Designing a minibinder against a MafI family immunity protein

The surface this binder covers is mostly helical, with a short loop along one edge. It belongs to a MafI family immunity protein from Eubacteriales, possibly one domain of the full protein, and it mixes nonpolar side chains with charged ones. The binder is a 64-residue miniprotein that rests its first two helices against it.

The target sequence: MILIQEIEKTFPNIERFFTDQELYAFQHCSYHELELYDIGLGSLIETQLLQADKELMGTFAAYQIDQLQDMKRMILRLFWLHLQEREDTLF

The starting binder: SVISEFVSKLYELLKELSRFKGSPGYEEIREKYLEFIMKILDMLIQGASREELEEAFREFRESQ

Structure prediction before any mutation:
């Protein structure tokens, strides 16, 4: 639960990496396109969020998740799923 | 929803994994749990049905 709360706290910051048009494109991308985002968006998550957030990094370490590749891939995918749920639950 | 339901189950797996910390064989358990978590995330992204997700969880539990 604590790791997931720390991950979810990053989602507003991730949204700020996007213009509205880019976020719409990301939200509606295919599975194969999502893997392409691992390179660009994944790098931003690593450098701007993970390396800047001691509490998040410490929480991952408490779960023995110590590879930045695993952390950023989890965050990116959970963020994408979050966007699907937010759209589906509106009204 | 199927997504929110199974994301919650992934969170429960992470909580479960944290309880094994310090146990003999923890590294192997951690690797299997993380591999499974990534598999479920990929299945959710691909739109897997509830039945497919439930079967994957059943197979995981039987393998542990």
């Amino acid at each position: 639960m604590i790791l997931i709360q720390e991950i979810e706290k990053t989602f507003p910051n991730i949204e700020r990496f996007f213009t509205d048009q880019e976020l719409y494109a990301f939200q509606h991308c295919s599975y194969h396109e999502l893997e392409l985002y691992d390179i660009g968006l994944g790098s931003l998550i690593e450098t701007q969020l993970l390396q800047a957030d001691k509490e998040l990094m410490g929480t991952f370490a408490a779960y023995q998740i110590d590879q930045l590749q695993d952390m950023k891939r989890m965050i990116l995918r959970l963020f994408w799923l979050h966007l699907q749920e937010r759209e589906d639950t509106l009204f | 929803s199927v997504i929110s339901e199974f994301v919650s189950k992934l969170y429960e797996l992470l909580k479960e994994l944290s309880r094994f910390k310090g146990s003999p064989g923890y590294e192997e358990i951690r690797e299997k749990y993380l591999e499974f978590i990534m598999k479920i995330l990929d299945m959710l992204i691909q739109g897997a049905s509830r039945e497919e997700l439930e079967e994957a969880f059943r197979e995981f539990r039987e393998s542990q």

All the structures and binding effects described here are computed predictions, not measurements. Each round mutates the baseline, meaning the best design so far, and is compared with it.

Round 1. Two mutations in the binder's second helix, Y to E at position 26 and I to D at position 45, score far below the baseline. The original Y26 hydrogen-bonds to the backbone of target Y63 and lies against Q64, while I45 nestles among target Y31, L34, R77, W80 and L81. The variant cannot be placed reliably on the target. A carboxylate in the largely nonpolar surroundings of I45 is a plausible cause, though either mutation could be responsible.

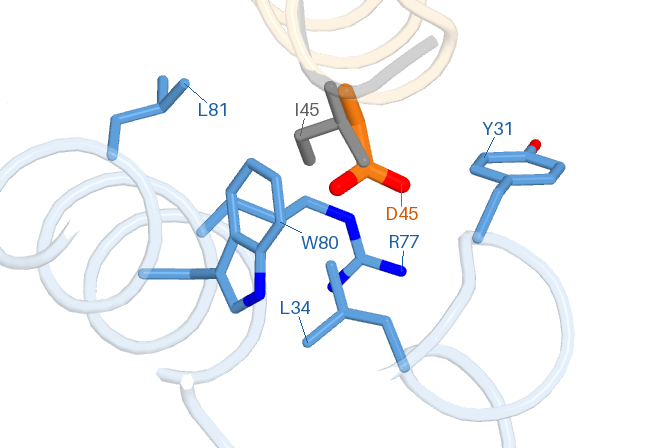
I to D at position 45, overlaid on the earlier pose, with the old side chain gray, the new one orange and target Y31, L34, R77, W80 and L81 blue. Only one of the repeated predictions is pictured each time, with dashes for its possible hydrogen bonds; the text counts only contacts that most of the models share.

Round 2. Q to L at position 46, in the second helix, increases predicted affinity and becomes the baseline. Both side chains rest on target Y31, but leucine probably makes a better nonpolar partner for the ring. Elsewhere, binder R30 gains a salt bridge to target D66, and binder L14 and M38 pick up contacts, while S18 and K21 lose their links to target Y63 and A62.

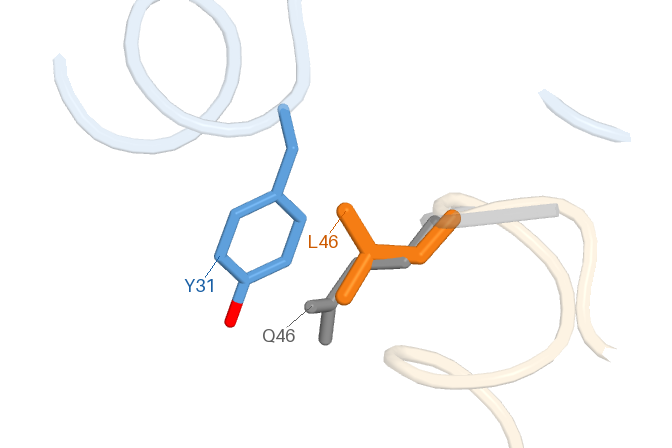
Q to L at position 46, beside target Y31.

Round 3. With I to V at position 3 and D to N at position 42, predicted affinity decreases sharply. In the baseline, I3 on the first helix touches target L81 and E85. D42 on the second forms a hydrogen bond to target Y31 and a salt bridge to R77. Valine shortens one side chain and asparagine neutralizes the other. No dependable complex emerges, and the two effects cannot be separated.

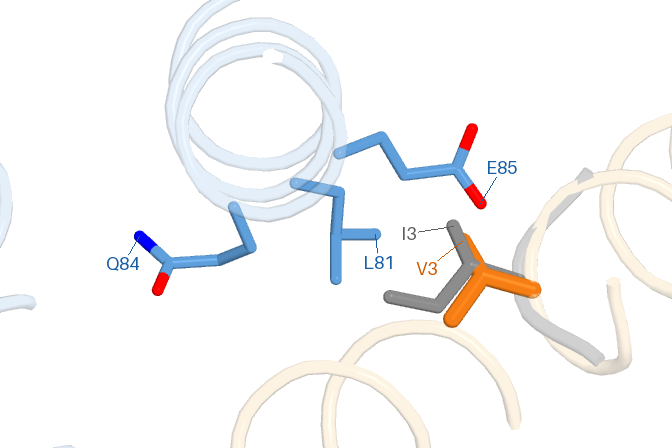
I to V at position 3, overlaid on the earlier pose, with target L81, Q84 and E85.

Round 4. I to R at position 3 and M to F at position 38 are together predicted to boost binding, and both carry forward. Binder R3 lies against target Q84, where isoleucine touched L81 and E85. In the second helix, M38 contacted target R73 and R77, whereas F38 spreads across D70, R73 and M74. A broad ring may cover this patch better, and arginine may suit the acidic neighborhood of Q84, but the gain belongs to the pair.

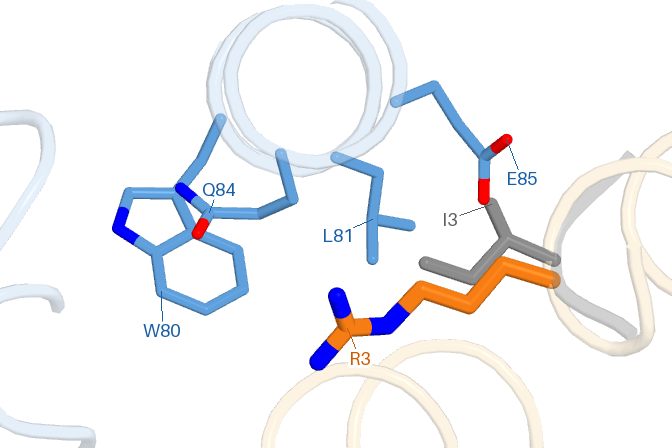
I to R at position 3, with target W80, L81, Q84 and E85.

Round 5. L to F at position 34, in the binder's second helix, scores below the baseline. The ring keeps leucine's contact with target I65 and reaches M74 too. Binder R3 gains target W80, but binder I45 loses L81. Perhaps the extra bulk nudges the helix out of its preferred position.

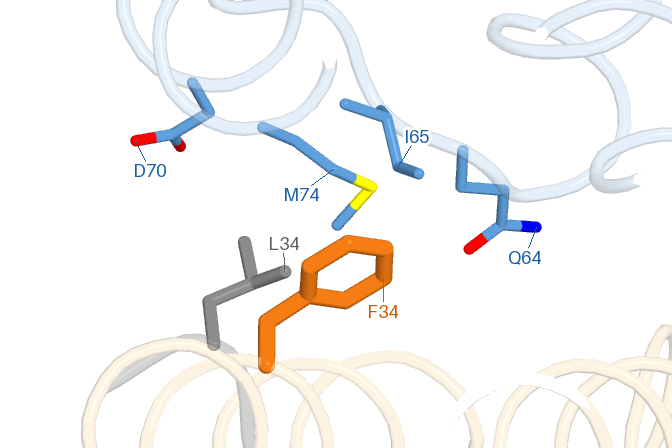
L to F at position 34, with target Q64, I65, D70 and M74.

Round 6. Y to F at position 26 scores above the baseline and replaces it. Removing the hydroxyl leaves the ring against target Q64, and in the outgoing baseline the tyrosine no longer makes its original hydrogen bond anyway. On the first helix, R3 gains target E85, and Y11 gains M1 and L78. The benefit may come from a small resettling of the binder, since the local contact is unchanged.

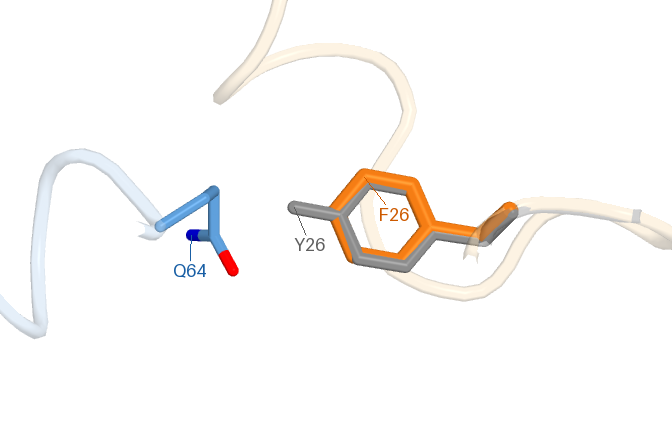
Y to F at position 26, beside target Q64.

Round 7. Predicted affinity decreases steeply with D to W at position 42. Tryptophan still leans on target Y31, but aspartate's hydrogen bond to that residue and its salt bridge to R77 are gone. Binder L14 also trades target M74 for Y63. A large nonpolar surface appears to be a poor substitute for these polar interactions.

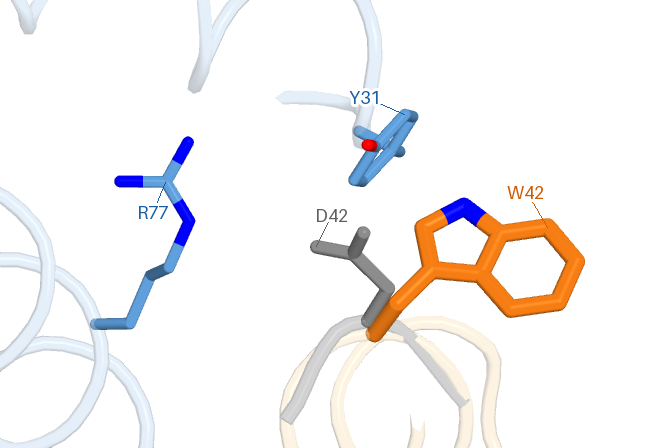
D to W at position 42, with target Y31 and R77.

Round 8. S to E at position 1 and R to N at position 30 are predicted to diminish binding greatly. At the binder's N-terminus, serine hydrogen-bonds to target E85, while glutamate finds no stable partner and may be repelled. In the second helix, R30 lies along target Q64 and pairs with D66, but the shorter, neutral asparagine only grazes Q64. Binder R3 also loses E85 and a salt bridge to D88, and Y11 loses L78. Either mutation could account for the drop.

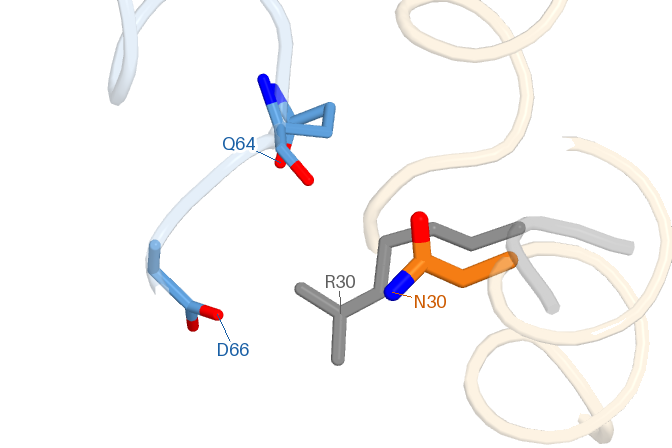
R to N at position 30, with target Q64 and D66.

Round 9. A variant with S to Q at position 18 and F to M at position 38 scores below the baseline. On the first helix, S18 hardly reaches the target, whereas Q18 hydrogen-bonds to the backbone of A62 and touches Y63. Methionine keeps target R73 and M74 but gives up D70, and other contacts shuffle. The new hydrogen bond may not make up for the missing ring, although neither mutation is tested alone.

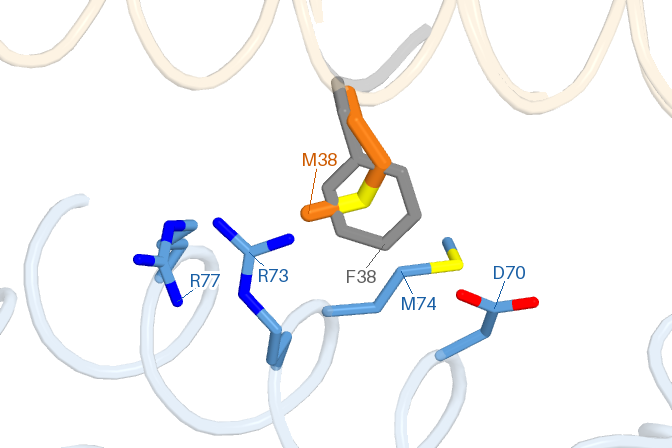
F to M at position 38, with target D70, R73, M74 and R77.

Round 10. F to K at position 38 lands far below the baseline. The ring that covered target D70, R73 and M74 is gone, and the prediction settles on no trustworthy arrangement. Lysine could in principle pair with D70, but it offers less nonpolar surface and brings a positive charge near target R73 and R77, which probably counts against it.

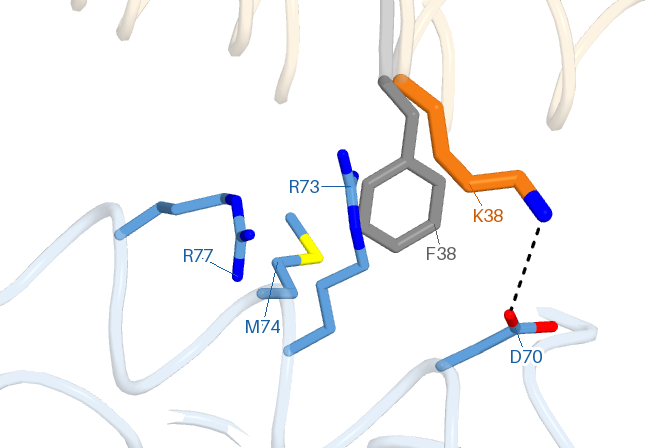
F to K at position 38, with target D70, R73, M74 and R77.

Round 11. L to T at position 34 leaves predicted affinity about the same, and the baseline stays. In this baseline, binder L34 only brushes target Q64, I65 and D70. Threonine brushes D70 alone, while binder L14 gains Y63. The position seems to contribute little directly, accepting a smaller side chain more readily than the bulky ring of round 5.

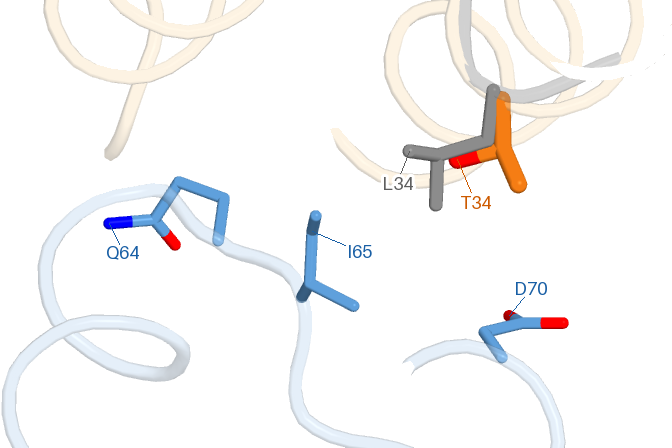
L to T at position 34, with target Q64, I65 and D70.

Round 12. R to Y at position 3, combined with I to R at position 45, is predicted to diminish binding severely. Baseline R3 lies along target L81, Q84 and E85 and forms a salt bridge with D88, which tyrosine cannot do. Arginine at 45 puts a long, charged side chain where isoleucine fits among target Y31, L34, R77, W80 and L81. As in round 1, a charge at 45 comes with an uncertain placement, but again a second mutation clouds the cause.

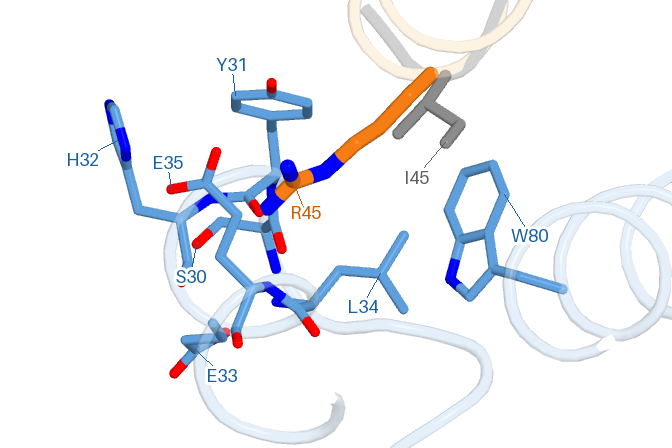
I to R at position 45, overlaid on the earlier pose, with target residues including Y31, L34 and W80.

Round 13. Predicted affinity decreases with F to M at position 26 and F to Y at position 38. Methionine maintains the contact with target Q64. Y38 hydrogen-bonds to both the side chain and backbone of target D70, but loses the contacts F38 had with R73 and M74. Contacts along the first helix shift as well. The hydroxyl may draw the ring away from useful packing, though the mutation at 26 could also matter.

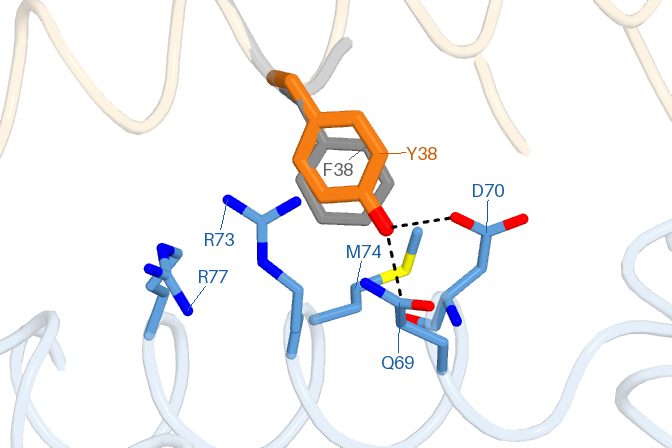
F to Y at position 38, with target Q69, D70, R73, M74 and R77.

Round 14. L to N at position 34 and L to Y at position 46 score well below the baseline, a large drop. Binder N34 only skims target Q64, in place of leucine's already faint contacts, and Y46 rests on target Y31 as leucine did. Farther off, binder R3 exchanges E85 and its D88 salt bridge for W80, and K21 loses Q64. Asparagine tends to destabilize helices, but the local contacts do not explain a loss this big.

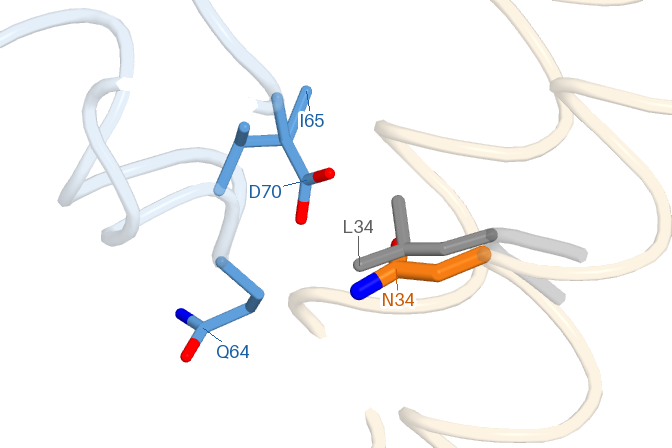
L to N at position 34, with target Q64, I65 and D70.

Round 15. L to V at position 14 and L to I at position 17, both in the first helix, score above the baseline and are kept. L14 touched target I65 and M74, whereas V14 meets M1, Y63 and I65. Position 17 stays against Q64. Binder K15 now reaches target M1 and Y63, and R30 hydrogen-bonds to the backbone of Q64. Together, the two branched side chains may let the helix sit more snugly against the target's loop.

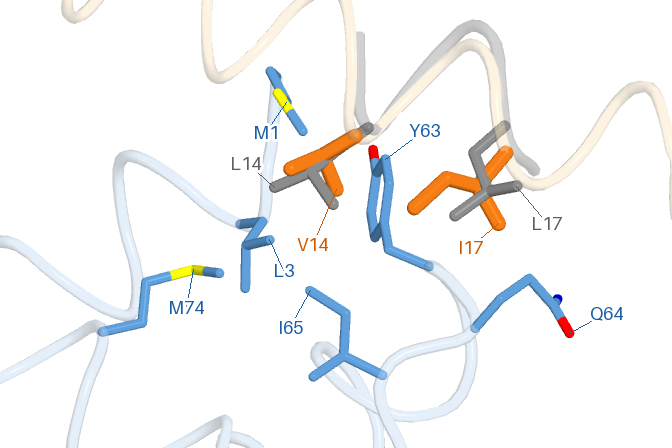
L to V at position 14 and L to I at position 17, with target M1, L3, Y63, Q64, I65 and M74.

Round 16. L to E at position 41, in the second helix, is predicted to diminish binding. Leucine lies against target R77 and L78, while glutamate forms a salt bridge with R73 instead. Binder D42 switches its own salt bridge from R77 to R73, and F38 loses R77 too. The new charge pairs apparently do not repay the lost packing.

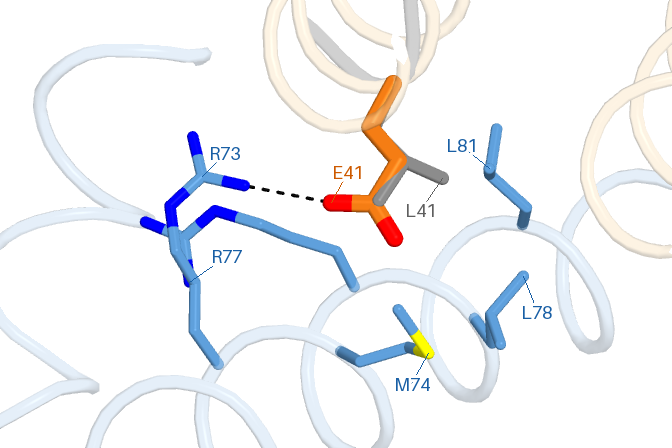
L to E at position 41, with target R73, M74, R77, L78 and L81.

Round 17. K to E at position 21 and L to R at position 44 bring a large decrease in predicted affinity. In the loop between the binder's helices, E21 hydrogen-bonds to target Q64, which lysine simply rested against. In the second helix, R44 keeps leucine's contact with target L81 but puts a charge beside that nonpolar residue. Binder S1 loses its hydrogen bond to E85, and R3 loses Q84 and D88. The mutations may disturb the fit, but their shares are unknown.

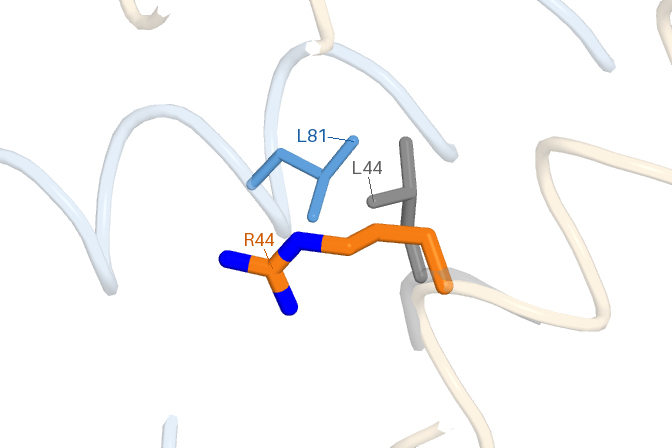
L to R at position 44, beside target L81.

The best design overall comes from round 15. It carries R3, V14, I17, F26, F38 and L46, scores far above the starting binder, and has a confidently predicted interface.

The final sequence: SVRSEFVSKLYELVKEISRFKGSPGFEEIREKYLEFIFKILDMLILGASREELEEAFREFRESQ

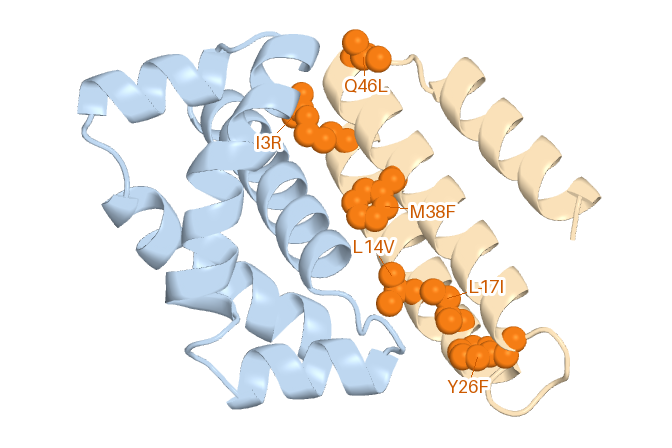
The whole final complex, with the target pale blue, the binder pale orange and the side chains that differ from the start as orange spheres.

On this target, the predictions favor a nonpolar strip along the binder's second helix. F38 covers target D70, R73, M74 and R77, L41 lies on R77 and L78, L44 on L81, and L46 on Y31, while I45 fills the patch around Y31, L34 and W80. Around the target's loop they favor compact nonpolar residues at binder positions 14 and 17, taken as a pair, and phenylalanine over tyrosine at 26. Binder position 34 accepts leucine or threonine.

The favored charges each have a matching partner: binder D42 with target R77, R30 with D66, and R3 with E85 and D88. Of these, only D42 is tested alone.

The clearest things to avoid are lysine at 38, glutamate at 41, tryptophan at 42 and phenylalanine at 34. Charges at 44 and 45 also look unfavorable, though that evidence comes from paired mutations. In these predictions, a new hydrogen bond or salt bridge does not pay off when it comes at the expense of existing packing.